Replacements in an antibody Fv modelled against a Staphylococcus indigoidine synthesis protein

A histidine stood out on a helical face of the target, an indigoidine synthesis protein from Staphylococcus, where loops from both chains of the starting antibody Fv met it. All structures and binding outcomes here were model outputs, not measurements.

Target sequence: MNFDNYIFDFDGTLADTTSCHVYATQQAFKKLKLEEPSVDKILEALDVSLDESFKIVANQELTEQELKQLVHTYHIYYSEYEIHYLKEYSGIS

Starting Fv: VH: EVKLVESGGDLVKPGGSLKLSCAASGFDFDDYFMSWVRQTPDKRLEWVATISDSGSSTYYPDSVKGRFTISRDNAKNTLYLQMSSLKSEDTAMYYCARVSMGDITDLPYWGQGTTVTVSS VL: DIELTQSPSSLTVTAGEKVTMSCKSSQSEEEAKKYGYFLTWYQQKPGQPPKLLIYWASDRASGVPDRFTGSGSGRDFTLTISSVQAEDLAVYYCQNSRPLRLTFGAGTKLELK

Backbone model:
Amino acid sequence: MNFDNYIFDFDGTLADTTSCHVYATQQAFKKLKLEEPSVDKILEALDVSLDESFKIVANQELTEQELKQLVHTYHIYYSEYEIHYLKEYSGIS
Amino acid sequence: EVKLVESGGDLVKPGGSLKLSCAASGFDFDDYFMSWVRQTPDKRLEWVATISDSGSSTYYPDSVKGRFTISRDNAKNTLYLQMSSLKSEDTAMYYCARVSMGDITDLPYWGQGTTVTVSS
Amino acid sequence: DIELTQSPSSLTVTAGEKVTMSCKSSQSEEEAKKYGYFLTWYQQKPGQPPKLLIYWASDRASGVPDRFTGSGSGRDFTLTISSVQAEDLAVYYCQNSRPLRLTFGAGTKLELK
Repeated sequence: MNFDNYIFDFDGTLADTTSCHVYATQQAFKKLKLEEPSVDKILEALDVSLDESFKIVANQELTEQELKQLVHTYHIYYSEYEIHYLKEYSGIS
Repeated sequence: EVKLVESGGDLVKPGGSLKLSCAASGFDFDDYFMSWVRQTPDKRLEWVATISDSGSSTYYPDSVKGRFTISRDNAKNTLYLQMSSLKSEDTAMYYCARVSMGDITDLPYWGQGTTVTVSS
Repeated sequence: DIELTQSPSSLTVTAGEKVTMSCKSSQSEEEAKKYGYFLTWYQQKPGQPPKLLIYWASDRASGVPDRFTGSGSGRDFTLTISSVQAEDLAVYYCQNSRPLRLTFGAGTKLELK
């Protein structure tokens, strides 16, 4: 997993990519009506590609189309969560 | 069938306010992020606002931030755009749009639009 | 903010010709890796809202004829119409939908001689 989307400020962190990844993974599986993986299972799969992470945390085999759908939905919720932290850091609500 | 019907477009003077509505049917409205997109008289498409499926997160470009507010009522399957401090450059056809959420059946869909004209 | 640059701004062609139009993104390489496959193409005929043609850079929407082909990756994308027909007269817009902040190109207008 490439986690280089960390948002930084002068104190070193505003949001971490692991929190974004966990949220986005759970929301993607939930939205596509797949069984939502546990936080622990997601954290065990951090050192692999996004596709491999989904294959590891899923409780069923995933088709290529399901992987594309998961990646698409993942990025929607990753962006939502990431921008939320950016807004809180700037003091804009 | 998916249906998005915008309403509330009108002629208003600069500095005025207007509230647009978009009635949604034919899909589970509360499962989707929704957007407003406008088409200006020169035919350019400009993103105006996005709201999350629950309504908890909203996003705006700098051109409208602080003047426009997107909101939704999931019980009524309705999307809103409250516009204030309107300027002549806000003159456009305003479209309600469904954001694709990754399922093949949830492709982007646009309503027919409603016209807002800001003129003295 | 991302800019999408479409070229050419207009095309005038004879029916049956192959046309190619371009959409280029100003995204950073990192953003292009995350969001590049979200590239969307719309067709807009006069008096109508935009209609989806291509999503995920290359997948045709339901009912879109296979003469329409989306291709490209990263920051450079192409829409090709293999044999232009009269009903293809429209403005074609690309959209790089970062999921929450939409960006549109200025459009390519397709006309027949």

Numbering ran sequentially along each chain. Antibody residues are marked heavy-chain or light-chain; unmarked residues belong to the target. Each design was built on, and compared with, the best so far, called the incumbent.

1. Heavy-chain p.Phe33Tyr/p.Gly102Glu altered a CDR-H1 ring resting on Ile76 and Tyr77 and a CDR-H3 glycine whose backbone hydrogen-bonded to Gln69. With these replacements, predicted binding appeared greatly diminished. No reliable pose emerged, so contacts could not explain the loss, although glycine permits backbone shapes that glutamate resists.

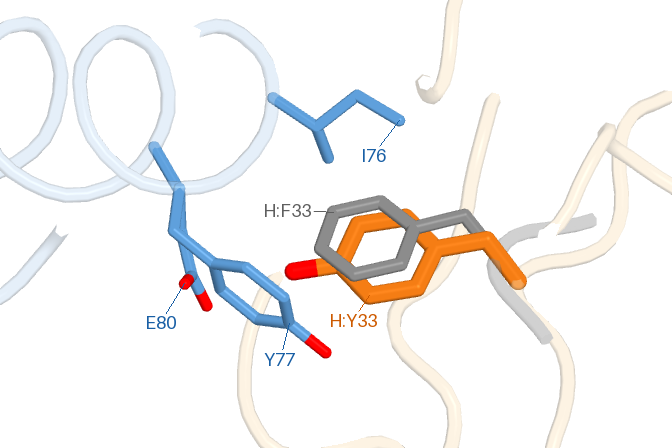
Heavy-chain p.Phe33Tyr, overlaid on the earlier pose near Ile76, Tyr77 and Glu80, with the old side chain gray, the new orange and target residues blue. Dashes in these pictures mark polar contacts in a single prediction; the text goes by what most predictions agree on, which may be fewer bonds.

2. Heavy-chain p.Ile104Leu accompanied light-chain p.Tyr37Asn/p.Phe38Ile. The CDR-H3 isoleucine had grazed Gln65 and Gln69; in CDR-L1, the tyrosine had lain against Val71 and the phenylalanine against His72 and His75. Predicted binding deteriorated sharply versus the incumbent. The model could not place the antibody with confidence, perhaps because two adjacent packing rings were gone.

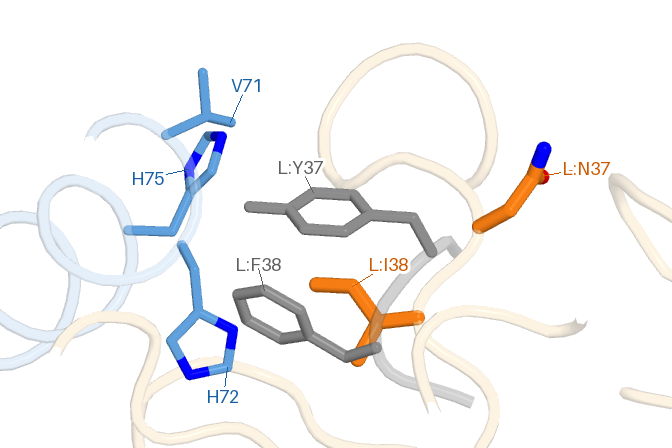
Light-chain p.Tyr37Asn/p.Phe38Ile, overlaid on the earlier pose near Val71, His72 and His75.

3. Light-chain p.Lys34Phe/p.Pro99Leu changed two residues bordering His75, one in CDR-L1 and one in CDR-L3; the proline also touched Ile76. The modelled grip on the target loosened greatly. The pose was too uncertain to show why two larger hydrophobic side chains fared poorly.

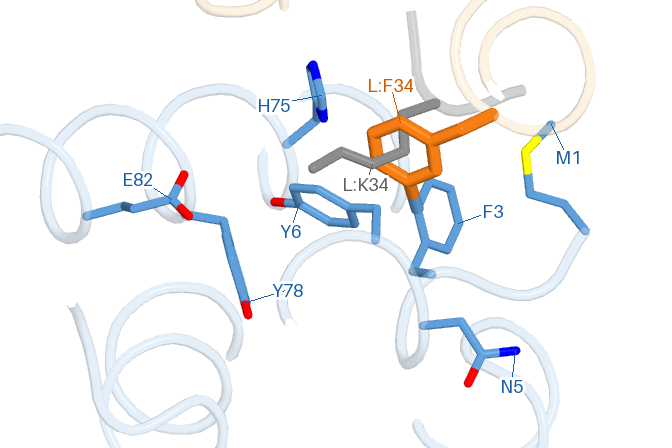
Light-chain p.Lys34Phe with nearby target residues, including Phe3, His75 and Tyr78.

4. Heavy-chain p.Ser57Gly removed a CDR-H2 hydroxyl bonded to Glu80, while light-chain p.Pro99Leu again replaced the proline beside His75 and Ile76. The complex was predicted to form much less readily, with no dependable pose. Sharing the leucine with design 3 made it suspect, but it was never tested alone. The starting Fv remained the incumbent.

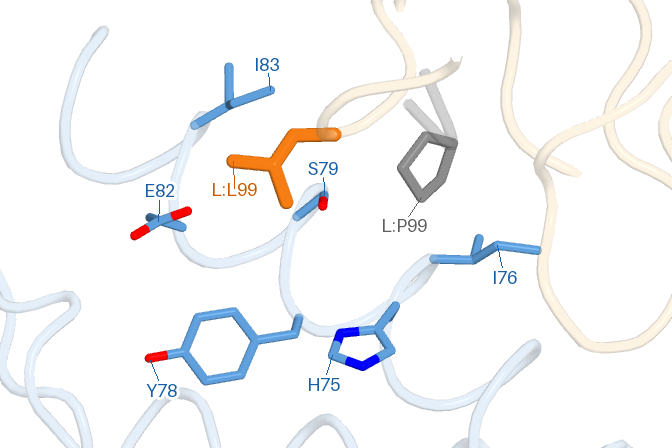
Light-chain p.Pro99Leu, overlaid on the earlier pose near His75, Ile76, Ser79 and Glu82.

5. Heavy-chain p.Ile104Pro and light-chain p.Tyr37Phe replaced the isoleucine skirting Gln65 and Gln69 and the tyrosine on Val71. The prediction was a probable improvement, and both were carried forward. The proline settled against Gln69, and the phenylalanine covered Lys68, Val71 and His72, although heavy-chain Gly102 lost its bond to Gln69. Shedding the hydroxyl may have let the ring sit deeper, and proline may have stiffened CDR-H3.

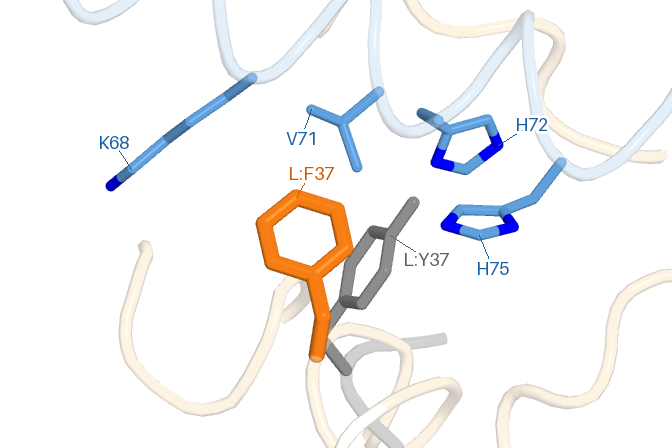
Light-chain p.Tyr37Phe beside Lys68, Val71, His72 and His75.

6. Heavy-chain p.Ser57His was paired with light-chain p.Trp56Asp. The serine now only brushed Glu80, whereas the CDR-L2 tryptophan spanned Lys68, Gln69 and His72, hydrogen-bonding to the last. By the model's reckoning, this design bound more weakly than the incumbent. The histidine reached Glu80 and His84, and the aspartate kept the His72 bond but none of the packing. Losing the broad indole surface plausibly outweighed the new polar contacts.

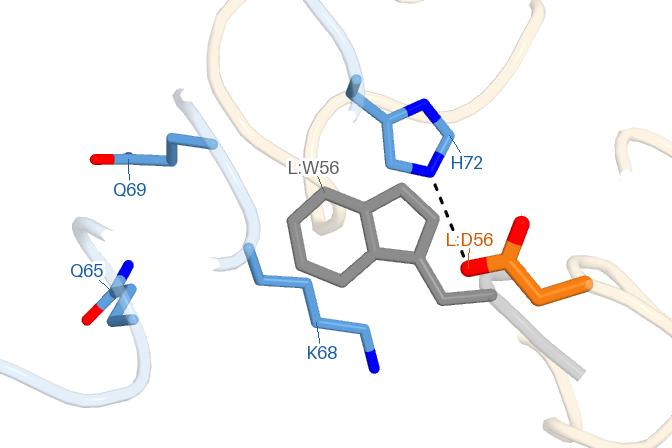
Light-chain p.Trp56Asp beside Gln65, Lys68, Gln69 and His72.

7. Heavy-chain p.Ser56Gly/p.Asp103Leu changed residues at the fringes of Glu80 and Gln69, respectively. In their presence, computed binding appeared much reduced. The glycine made no lasting contact. The leucine lay against Lys68 and Gln69, while heavy-chain Pro104 left Gln69 and light-chain Phe37 left Lys68 and Val71, suggesting that it displaced useful neighbors.

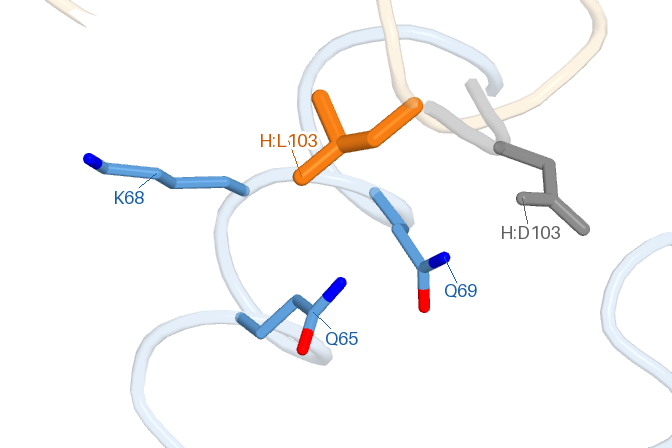
Heavy-chain p.Asp103Leu beside Gln65, Lys68 and Gln69.

8. Heavy-chain p.Phe33Tyr returned with light-chain p.Tyr35Arg. The phenylalanine had contacted Ile76, Tyr77 and Glu80, and the CDR-L1 tyrosine had skimmed His75 and Ser79. Modelled binding declined relative to the incumbent. The new tyrosine hydrogen-bonded to Glu80 but left Tyr77, as did heavy-chain Asp53 and Met101; the arginine scarcely reached Asp9. One added bond apparently did not repay the loss around Tyr77.

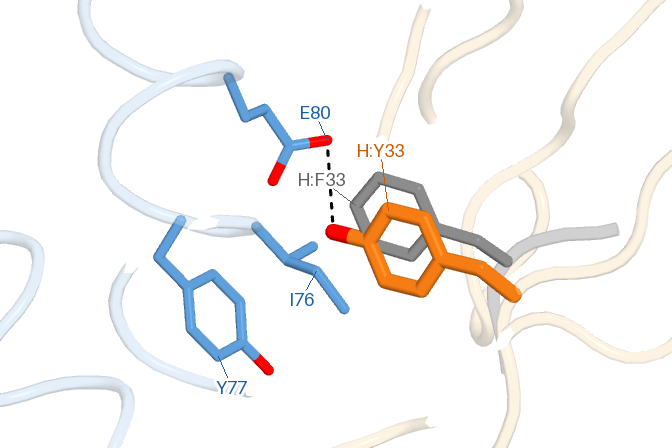
Heavy-chain p.Phe33Tyr beside Ile76, Tyr77 and Glu80.

9. Heavy-chain p.Ser57Asn/p.Ser100Phe joined light-chain p.Tyr35Phe. The first serine had grazed Glu80, the second, in CDR-H3, had bonded to His72 through its backbone, and the tyrosine had skimmed His75 and Ser79. The predicted grip tightened, making this design the incumbent. The asparagine hydrogen-bonded to Glu80, heavy-chain Phe100 added packing on His72 while keeping the backbone bond, and light-chain Phe35 rested on His75. An amide suits a carboxylate and aromatic rings suit histidines, so any of the three could have helped.

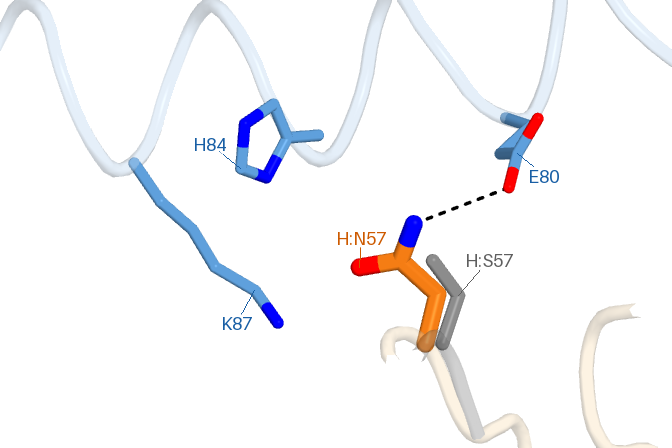
Heavy-chain p.Ser57Asn beside Glu80, His84 and Lys87.

10. Heavy-chain p.Asp53Gly came with light-chain p.Asp59Gln/p.Pro99Thr. The CDR-H2 aspartate had formed a salt bridge with Lys31 and a hydrogen bond with Tyr77, despite lying near the like-charged Glu80. The CDR-L2 aspartate had paired with Lys68, and the proline had touched His75. The complex was expected to form less readily. None of the new residues made substantial contact, and losing both salt bridges was the likeliest cause.

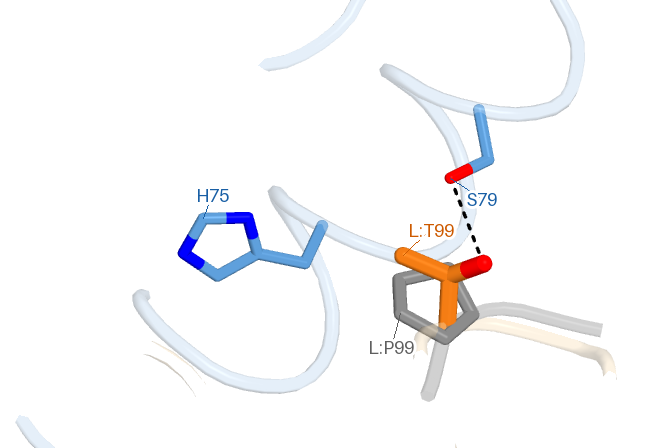
Light-chain p.Pro99Thr beside His75 and Ser79.

11. Heavy-chain p.Gly55Asn and light-chain p.Pro99Gln replaced a CDR-H2 glycine without steady contacts and the proline on His75. The model indicated a probable gain, and both were retained. The new asparagine hydrogen-bonded to Tyr85 and the glutamine to Glu82. Heavy-chain Ser52 also bonded to Glu80, and heavy-chain Asn57 reached His84 and Tyr85, though some packing on Glu80 and His75 lapsed. Neutral amides seemed well matched to this polar, acidic end of the site.

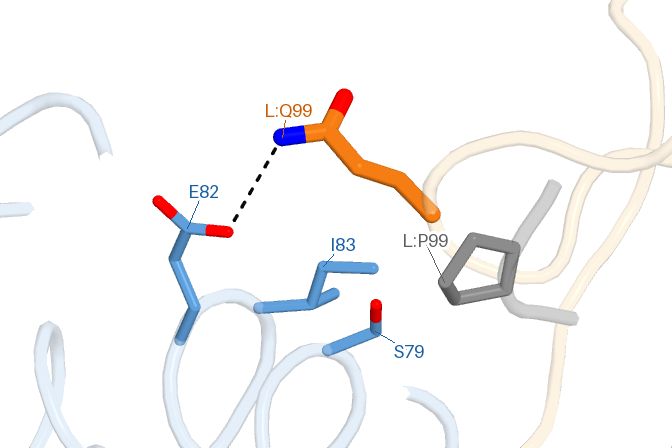
Light-chain p.Pro99Gln near Ser79, Glu82 and Ile83, with the old binder overlaid on the new pose.

12. Heavy-chain p.Asp53Pro/p.Asp103Glu accompanied light-chain p.Leu100Ile. The first aspartate had held Lys31 and Tyr77, the second had brushed Gln69, and the CDR-L3 leucine had covered Ile76, Ser79 and Glu80. The model judged this design a far weaker binder than the incumbent. The glutamate took over the Lys31 salt bridge, but the proline hardly met Tyr77 and the isoleucine shifted toward Ile83. Neighboring CDR-H2 bonds to Glu80 and Tyr85 vanished, suggesting that proline distorted the loop.

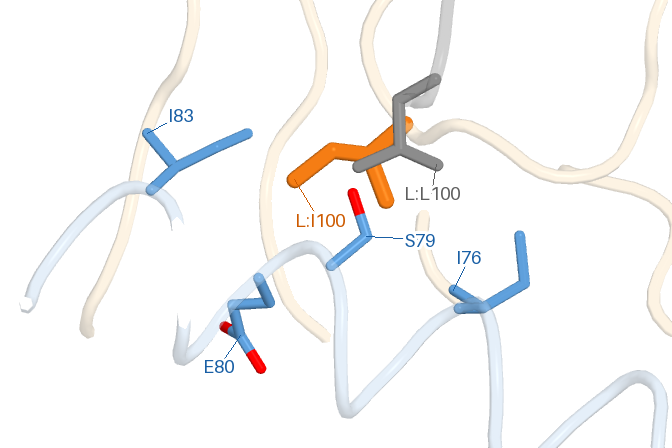
Light-chain p.Leu100Ile beside Ile76, Ser79, Glu80 and Ile83.

13. Heavy-chain p.Asn57Tyr/p.Phe100Leu replaced the amide that bonded to Glu80 and Tyr85 and touched His84, and the ring on His72. With this pair, predicted binding appeared severely diminished. The leucine preserved the His72 contacts, whereas the tyrosine leaned on Glu80 and His84 without hydrogen bonds, and heavy-chain Asn55 released Tyr85. The lost polar network was the more visible explanation.

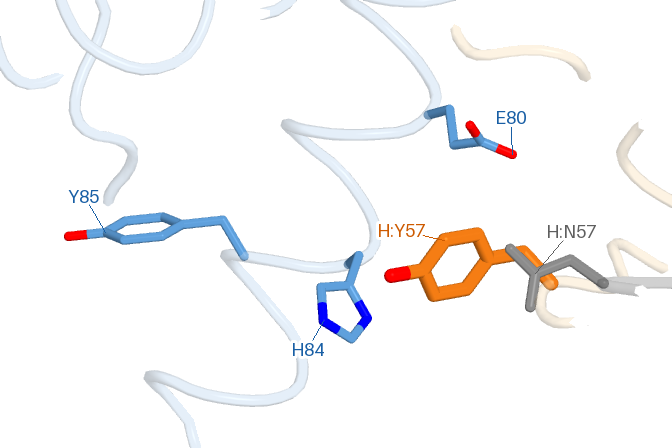
Heavy-chain p.Asn57Tyr beside Glu80, His84 and Tyr85.

14. Heavy-chain p.Asn55Gly and light-chain p.Phe37Tyr/p.Leu100Thr restored two starting residues and shortened the leucine on Ile76, Ser79 and Glu80. The asparagine had bonded to Tyr85, and the phenylalanine had by now reached Met1 and Phe3 as well as Lys68, Val71 and His72. Computed binding deteriorated steeply. The tyrosine kept only Val71, glycine and threonine made no stable contact, and heavy-chain Asn57 lost its hydrogen bonds. The ring's retreat again suggested that a hydroxyl fitted poorly in this largely nonpolar patch.

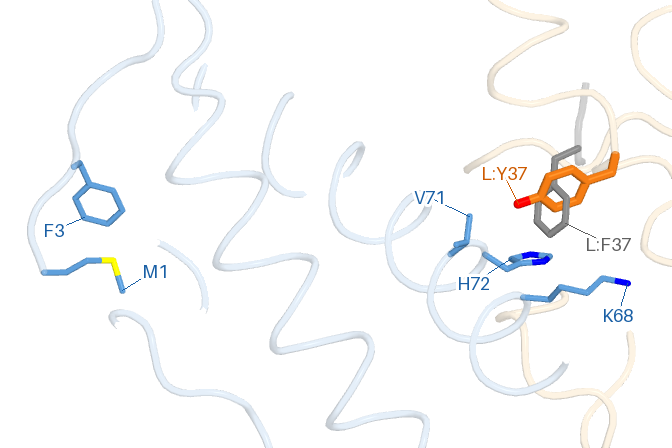
Light-chain p.Phe37Tyr beside Met1, Phe3, Lys68, Val71 and His72.

15. Heavy-chain p.Asn57Trp/p.Tyr59His/p.Met101Val changed the amide linking Glu80 and Tyr85, a CDR-H2 ring on Glu80, Ile83 and His84, and a CDR-H3 methionine on Ile76 and Tyr77. The modelled grip loosened. The tryptophan packed on Glu80, Tyr81 and His84 without hydrogen bonds, and the histidine retained only Ile83. The valine kept Ile76 and the backbone bond to Thr73 but seemed too short for Tyr77. Each replacement gave up something, so all may have contributed.

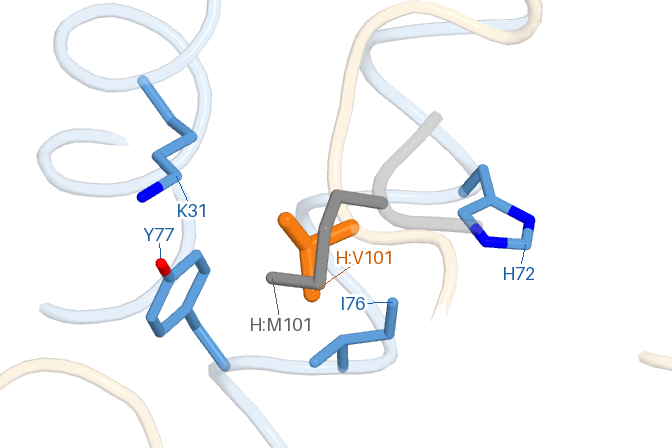
Heavy-chain p.Met101Val beside Lys31, His72, Ile76 and Tyr77.

16. Heavy-chain p.Asp31Phe/p.Phe100Ser accompanied light-chain p.Phe37His. The CDR-H1 aspartate had bonded to Lys31 through its backbone, the heavy-chain ring had covered His72, and the light-chain ring had spanned the patch from Met1 to His72. The complex was predicted to form far less readily. Both backbone bonds survived and the new phenylalanine packed on Lys31, but the serine offered no packing and the histidine touched only Met1. Stripping nonpolar cover from around His72 probably cost most.

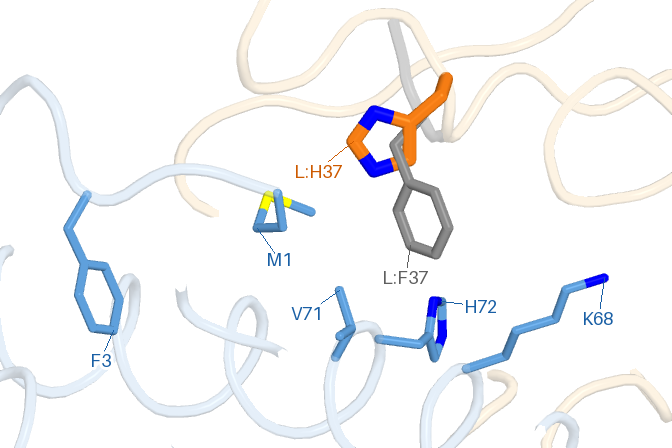
Light-chain p.Phe37His beside Met1, Phe3, Lys68, Val71 and His72.

Design 11 was the best overall, with a confidently modelled interface and far better predicted binding than the start. It carried heavy-chain p.Gly55Asn/p.Ser57Asn/p.Ser100Phe/p.Ile104Pro and light-chain p.Tyr35Phe/p.Tyr37Phe/p.Pro99Gln.

Final Fv: VH: EVKLVESGGDLVKPGGSLKLSCAASGFDFDDYFMSWVRQTPDKRLEWVATISDSNSNTYYPDSVKGRFTISRDNAKNTLYLQMSSLKSEDTAMYYCARVFMGDPTDLPYWGQGTTVTVSS VL: DIELTQSPSSLTVTAGEKVTMSCKSSQSEEEAKKFGFFLTWYQQKPGQPPKLLIYWASDRASGVPDRFTGSGSGRDFTLTISSVQAEDLAVYYCQNSRQLRLTFGAGTKLELK

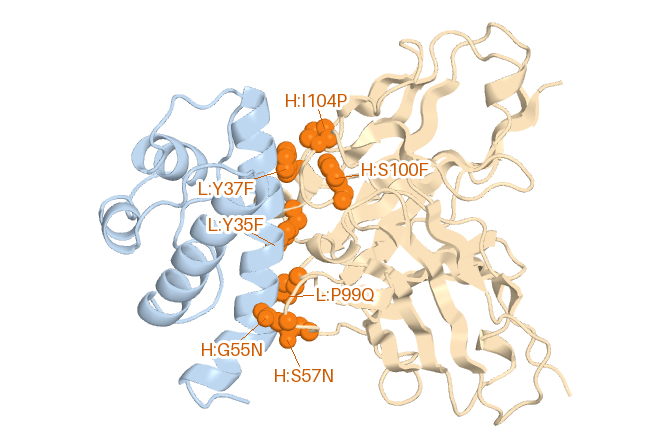
The final complex, with the target pale blue, the binder pale orange and side chains differing from the start as orange spheres.

Because replacements always came in groups, preferences at single positions remained inferences. Around His72, the predictions favored aromatic cover from heavy-chain Phe100 and light-chain Phe37, Phe38 and Trp56. Along Ile76 and Tyr77, they favored heavy-chain Phe33 and Met101, with light-chain Leu100 also on Ile76. The stretch from Glu80 to Tyr85 suited neutral hydrogen-bonding side chains, namely heavy-chain Ser52, Asn55 and Asn57 and light-chain Gln99, with heavy-chain Tyr59 packed alongside. Lys31 and Lys68 called for carboxylates, supplied by heavy-chain Asp53 and light-chain Asp59. The predictions argued against polar side chains at light-chain 37, aromatic bulk at heavy-chain 57, leucine at light-chain 99 or heavy-chain 103, and trading established packing or salt bridges for scattered new contacts.